# A nanobody against a pyridoxamine 5'-phosphate oxidase domain protein

The starting design was a nanobody (VHH) modelled against a pyridoxamine 5'-phosphate oxidase N-terminal domain-containing protein from Actinomycetota.

Target sequence: MTTLDALGRSRYVSLTTYRKDGTAVATPVWHAVADGELVVWTRSDAWKVKRIRNNGKVVVTACDVRGRIAQGAPSAEGTARLVEEATALDRIRKLLSRKYTWQFWLVSWPARVVRRGKQPHTGIVVTF

Starting nanobody: ELQLVESGGGLVQAGGSLTVSCAASGEIGGIIYMGWSRQAPGKERELVAEILYGGTTTYADTVKGRFTISRDNAKNTLYLQMNSLKPEDTAMYYCAATDFYGGDLELHWGQGTQVTVSG

In silico complex, binder last:
Amino acid sequence: MTTLDALGRSRYVSLTTYRKDGTAVATPVWHAVADGELVVWTRSDAWKVKRIRNNGKVVVTACDVRGRIAQGAPSAEGTARLVEEATALDRIRKLLSRKYTWQFWLVSWPARVVRRGKQPHTGIVVTF
Amino acid sequence: ELQLVESGGGLVQAGGSLTVSCAASGEIGGIIYMGWSRQAPGKERELVAEILYGGTTTYADTVKGRFTISRDNAKNTLYLQMNSLKPEDTAMYYCAATDFYGGDLELHWGQGTQVTVSG
């Protein structure tokens, strides 16, 4: 129906972020849509976090596991903000865990990240 | 960071067979996708075959029935068995993998291995 609904139903989206010189960088991410917002959970040291800290403009486009974009794929421009507070991060992680439960268990080392502890993570919240 | 190294390319006569492989190493989260693409001179890179962690495979129509993709999840190694090779299969063959790392999906490409089919 709506573009946001279509993005929420997609298994993956390509998140486009921008370098200081305006160069677009698109990467596939796991995401969830809740309360009219799109959420992403990522490592705090990821380049997309650094880019968003400088420029919150983003484009979100439905894609496959390789980031391939089909003709006519749903796409929306939005504004990203970073979230680092523990309770907000936990909400994001729970939303993603519910969406990707079977894939979390199929990948042999999702627990490796949890068992190693302490790898800092940042949430990305996109408003449209 | 995940690194992909292809090997096994070479020169083979038309009708022959060749196996190429791709070893994943480095910092690996969880590889949920691997695949082979190829690029012939003057042409765009095209998908050849792909395999998901659970074993689901997809082949380009041009190679279906002649090529077999497989992966060894314990070794994080991808294989492509190529049979009944034709001169039009001549290309640089690239390995790709999508790794789930730290909450992100990271697509990685190898450097390629050359396959040349004469005849």

Residues are numbered sequentially along each chain, without an antibody scheme. All structures and outcomes were computed, and none was checked by experiment.

The binder's CDR3 loop made most of the contacts, lying against target strands that carried P28, V29, T42 and R43. CDR1 reached the target's V65, R66 and helical V107, while E50 of CDR2 formed a salt bridge with target R68. Each variant was made from the baseline, the best design up to that point, and compared with it.

## The helical patch and the V65 loop

G to F at position 30 replaced a CDR1 glycine that grazed target V107. For this variant, the predicted strength of binding persisted, and the mutation was not kept. The ring lay against target L106 and V107, while binder F100 traded target F104 for V107. The added contact brought no evident benefit.

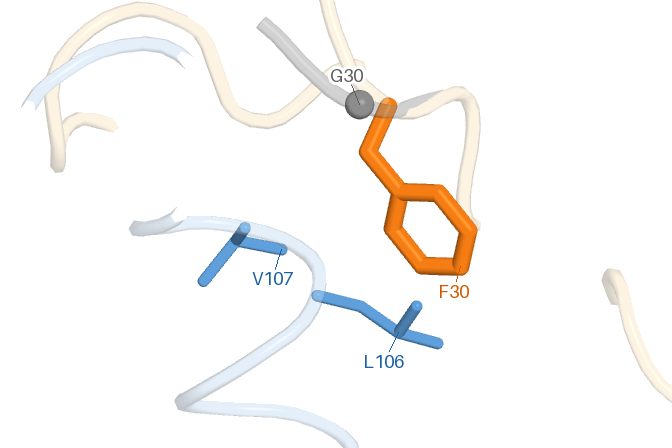
G to F at position 30 beside target L106 and V107, with the old side chain gray, the new one orange and target residues blue. Here and below, any dashes link polar atoms that lie close in one sampled model; some don't hold up in repeat predictions, and the text doesn't count them.

T to Y at position 98 changed a CDR3 threonine that rested on target V65 and hydrogen-bonded to its backbone. Predicted affinity was far lower than the baseline's. The variant could not be placed reliably, but a tyrosine ring may have been too large for a site so near the target backbone.

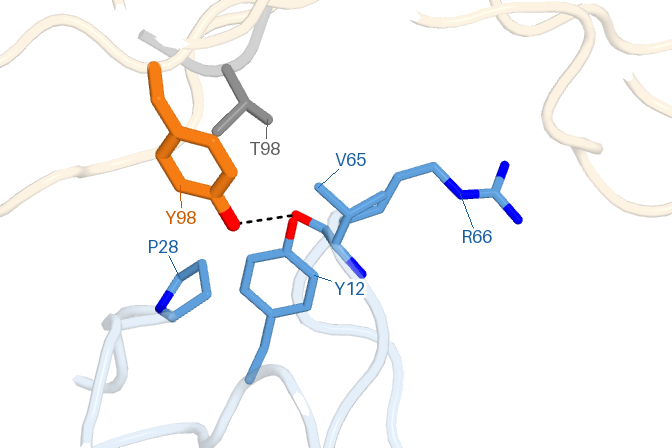
T to Y at position 98, with target Y12, P28, V65 and R66.

T to L at position 98 exchanged the same partner of target V65 for a nonpolar side chain. This binder was predicted to be a far weaker hit than the baseline, and its placement was uncertain. Leucine and tyrosine are both larger than threonine, so crowding could explain both results.

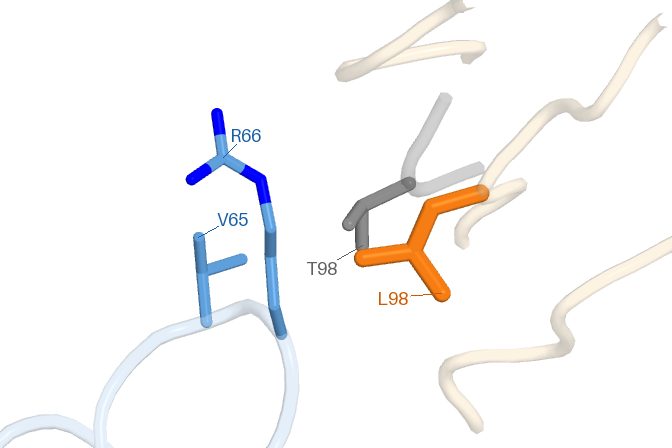
T to L at position 98, with target V65 and R66.

Y to F at position 53 removed the hydroxyl from a CDR2 residue that brushed target L106. The modelled hold on the target stayed about the same, and the baseline stood. F53 met target W102 and L106, while binder F100 and D104 lost their packing against target F104 and T42, respectively. Gains and losses may have cancelled.

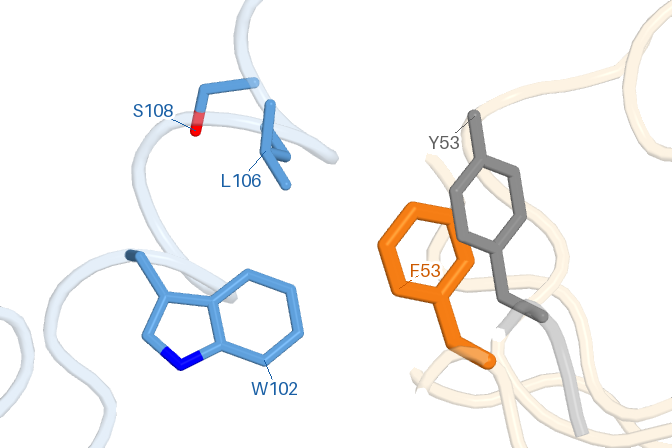
Y to F at position 53, with target W102, L106 and S108.

## The strand surface and R66

G to A at position 30 came with L to F at position 105. The glycine had skimmed target V107, and the CDR3 leucine had nestled among target Y12, P28, V29 and W30. The predicted strength of binding shrank. No dependable structure emerged; phenylalanine may have fitted the leucine's site poorly, but neither mutation was tested alone.

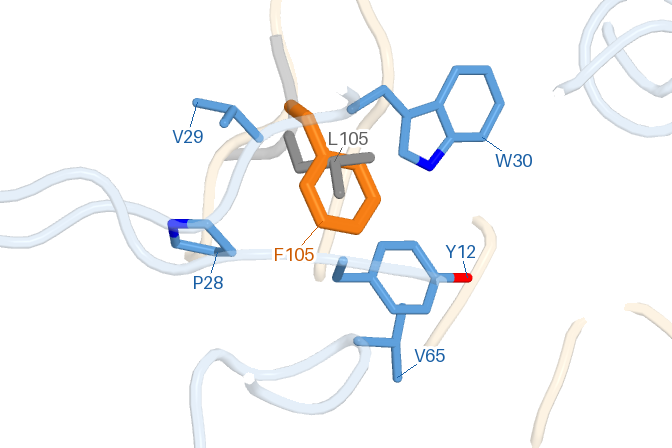
L to F at position 105, with target Y12, P28, V29, W30 and V65.

D to T at position 104 replaced a CDR3 aspartate that touched and hydrogen-bonded to target T42 and formed a salt bridge with target K48. Computed affinity was far lower than the baseline's. The new contacts were unresolved, but threonine is neutral, and loss of the charge pair was a plausible cause.

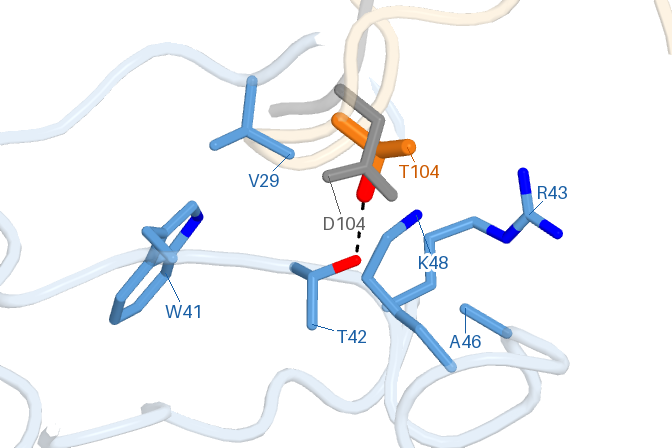
D to T at position 104, with target residues including T42, R43 and K48.

Y to Q at position 33 was combined with T to Y at position 98. In CDR1, Y33 had lain against target V65 and R66 and hydrogen-bonded to the latter, while binder T98 had bonded to the V65 backbone. The result was a far weaker predicted hit, with no trustworthy pose. Tyrosine at 98 had done similar damage alone, so the glutamine's effect remained unknown.

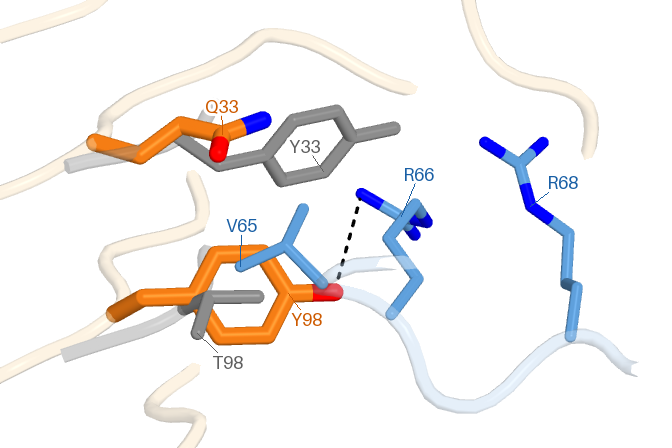
Y to Q at position 33 and T to Y at position 98, with target V65, R66 and R68.

L to F at position 107 enlarged a CDR3 residue in light contact with target R66. The binder's predicted grip held, and the leucine was retained. F107 settled against R66, but the binder's framework W109 left that arginine, and binder G102 lost its hydrogen bond to target H121. The ring seemed merely to exchange contacts.

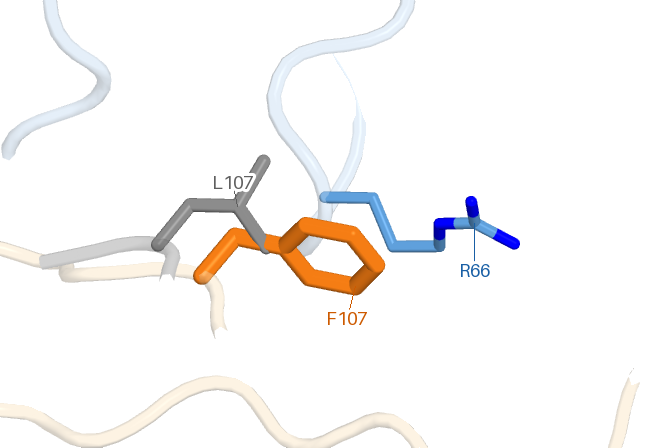
L to F at position 107, with target R66.

## Around target W30, T42 and W102

F to V at position 100 shortened a CDR3 side chain that lay on target W30 and F104. The predicted strength of binding grew, and this variant became the baseline. V100 touched target W30 and V107. Binder L105 gained contact with target V65 and a backbone hydrogen bond to P28, and binder Y53 reached target W102, although binder D104 lost its packing on T42. The smaller residue probably let CDR3 seat more closely.

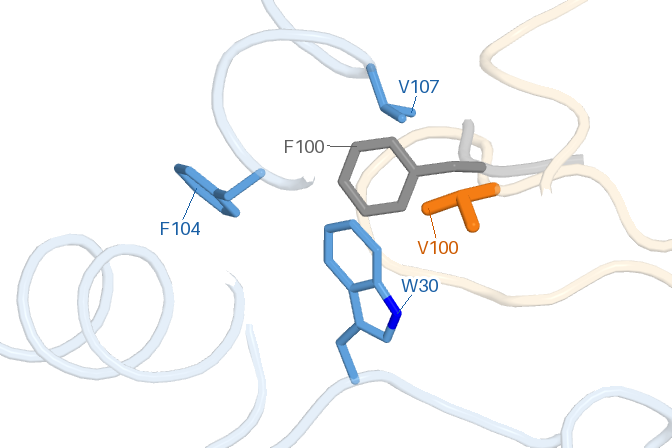
F to V at position 100, with target W30, F104 and V107.

V to Y at position 100 was paired with L to F at position 105. The valine had touched target W30 and V107, and the leucine had filled the neighboring site around target P28. Predicted affinity was far lower than the new baseline's. The rings kept most of the packing, but position 105 lost target V65 and the backbone bond to P28, and binder T98 also released V65. The added bulk may have displaced the loop, though the blame could not be divided.

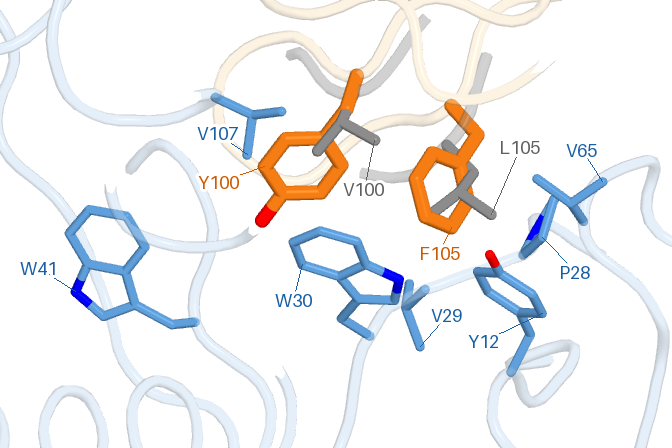
V to Y at position 100 and L to F at position 105, with target residues including P28, W30, V65 and V107.

D to P at position 104 replaced the binder's link to target T42 and K48. With proline present, the expected hold loosened greatly, and the complex could not be modelled with confidence. Proline lacks the charge and also restricts the backbone; either could have mattered.

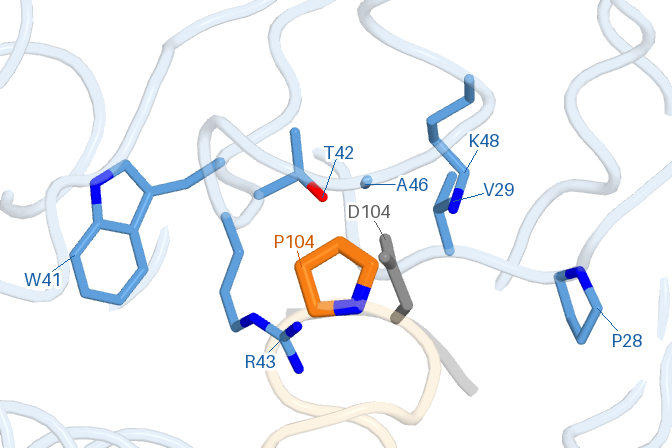
D to P at position 104, with target residues including T42, R43 and K48.

Y to F at position 53 was tested on the V100 baseline, where the tyrosine rested on target W102 and L106. Predicted binding strength was about unchanged, and the tyrosine stayed. F53 kept the same partners, suggesting that the hydroxyl mattered little. Target R43 gained salt bridges to binder D104 and E106 but lost its backbone bond to binder G102.

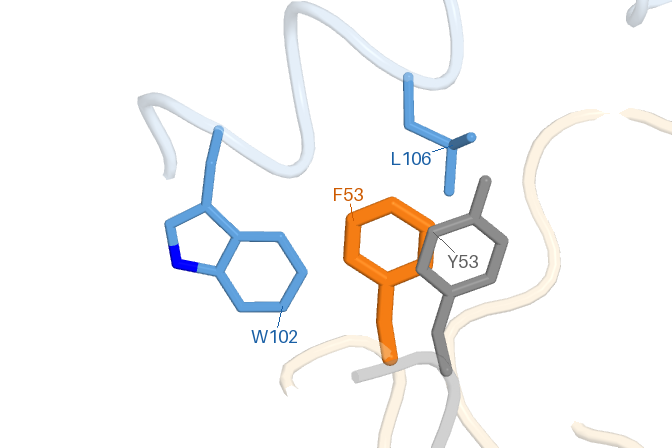
Y to F at position 53, with target W102 and L106.

## Target W41, H121 and the basic side chains

G to V at position 29 accompanied G to Y at position 102. The first glycine, in CDR1, had no lasting target contact; the second, in CDR3, shared a backbone hydrogen bond with target R43. Computed affinity was higher, and both mutations entered the baseline. Binder Y102 spread over target W41, R43, Q119 and H121, whereas binder V29 only grazed target V107 and V113. The ring's broad contact offered one explanation, but neither mutation was isolated.

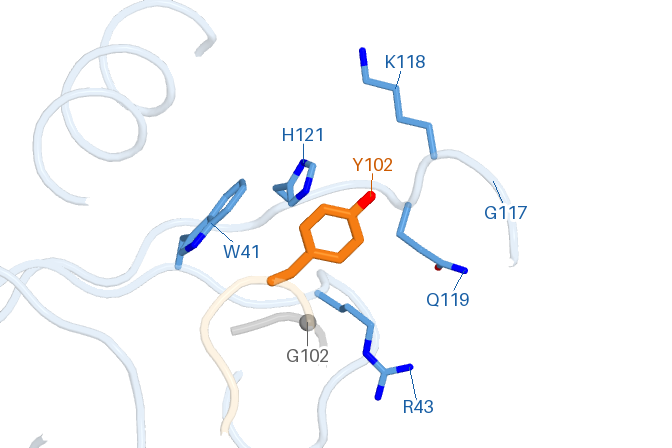
G to Y at position 102, with target residues including W41, R43, Q119 and H121.

D to P at position 104 came with L to I at position 105. The aspartate had engaged target T42 and K48, and the leucine target Y12, P28, V29, W30 and V65. This binder was a far weaker predicted hit, and its geometry was uncertain. Proline had already been costly alone, so little could be inferred about isoleucine.

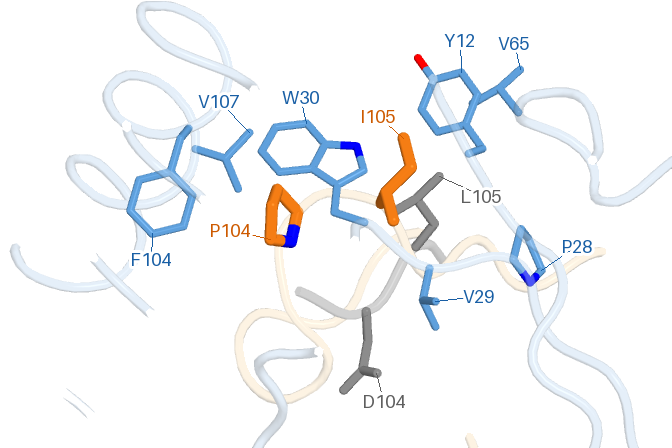
D to P at position 104 and L to I at position 105, with target residues including Y12, P28, W30 and V65.

L to D at position 107 put an acid where leucine now leaned on target R66. The modelled hold loosened. D107 formed a salt bridge with R66, and binder I31, M34 and R71 reached target W109. However, the binder's own W109 left R66, and its T98 lost the hydrogen bond to target V65. The charge pair may not have repaid the lost packing and the cost of stripping water from the acid.

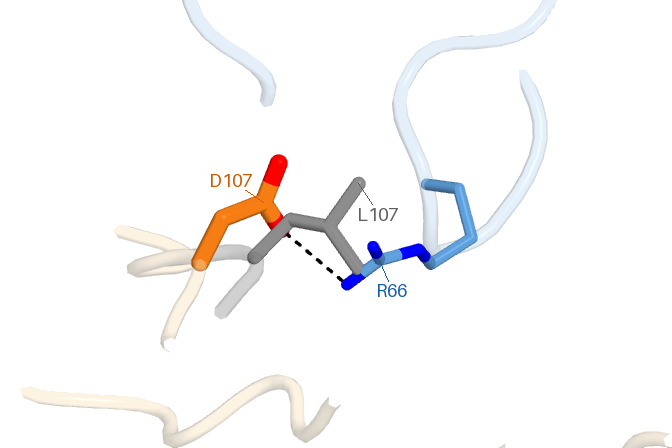
L to D at position 107, with target R66.

Y to F at position 102 was joined by D to S at position 104. The tyrosine had covered target W41, R43, Q119 and H121, and the aspartate had bonded to target T42 and K48. The predicted strength of binding shrank sharply. F102 retained only R43 and H121, while S104 hydrogen-bonded to T42 and K48, and binder Y101 to R43. As with threonine and proline, the missing charge at 104 was a likely factor, though the reduced ring contact may have contributed.

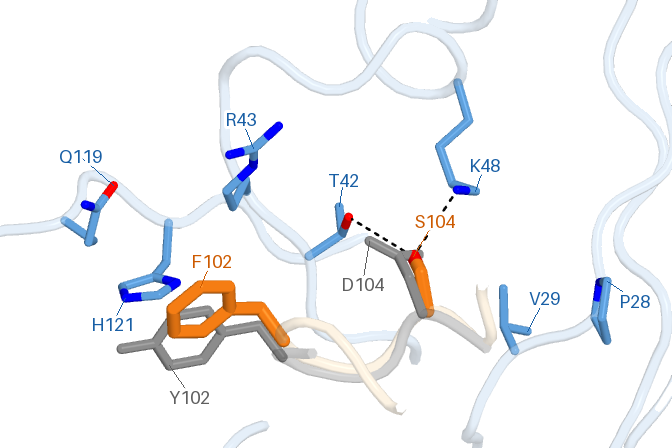
Y to F at position 102 and D to S at position 104, with target residues including T42, R43, K48 and H121.

## The target helix and the W41 strand

G to F at position 30 was made on the baseline carrying V29, V100 and Y102, where the glycine still brushed target V107. Predicted affinity was far higher, and this variant became the baseline. F30 lay along target W102, Q103, L106 and V107, and binder G103 gained a backbone hydrogen bond to target W41. Binder I32 left target Y12, and binder T98 released target V65, so those contacts appeared dispensable here. Since the same mutation had earlier been neutral, the intervening changes probably positioned the ring to cover more of the helix.

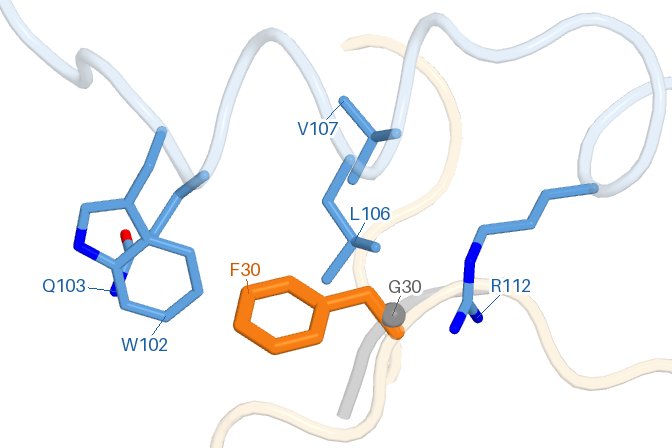
G to F at position 30, with target W102, Q103, L106, V107 and R112.

V to G at position 29 and Y to G at position 102 restored the starting glycines. The valine had rested on target V107, and the tyrosine on target W41, T42, R43 and H121. This binder was predicted to be a far weaker hit than the baseline. G29 had no stable partner, and G102 made only glancing contacts. Binder T98 regained target V65, but binder G103 lost its bond to W41 and binder L107 left target R66. At least one of the removed side chains apparently still mattered alongside F30.

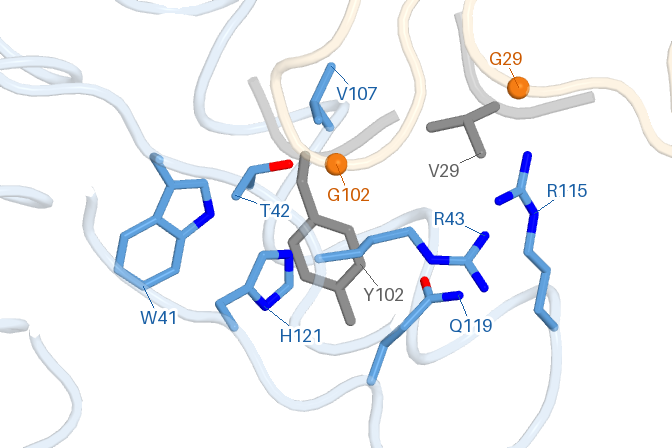
V to G at position 29 and Y to G at position 102, with target residues including W41, R43, V107 and H121.

## The whole interface

The best design carried V29, F30, V100 and Y102. Its predicted binding was far better than the starting design's, and its interface was modelled with confidence.

Final nanobody: ELQLVESGGGLVQAGGSLTVSCAASGEIVFIIYMGWSRQAPGKERELVAEILYGGTTTYADTVKGRFTISRDNAKNTLYLQMNSLKPEDTAMYYCAATDVYYGDLELHWGQGTQVTVSG

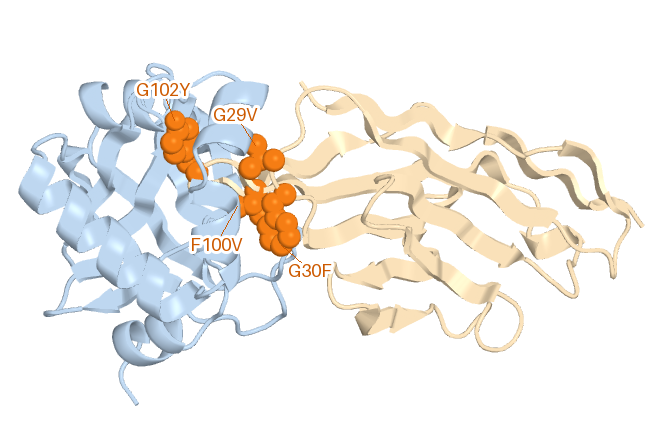
The whole final complex, with the target pale blue, the binder pale orange and side chains that differ from the start as orange spheres.

The predictions favored a binder that covered both the target's helix and its strands. On the helix, they favored phenylalanine at binder position 30, provided the other retained mutations were present. Toward the strands, they favored a compact valine at 100 against target W30, and tyrosine at 102 over target W41, R43 and H121, the latter introduced together with valine at 29. Aspartate at 104, paired with target K48, outperformed every variant that replaced it. Leucine at 105 also appeared preferred, although it was never changed alone.

Binder positions 53 and 107 tolerated phenylalanine, while binder Y33, E50 and E106 supplied polar links to the target's arginines. The predictions argued against larger residues at 98, neutral residues at 104, an acid at 107, and rings at 100 and 105 together.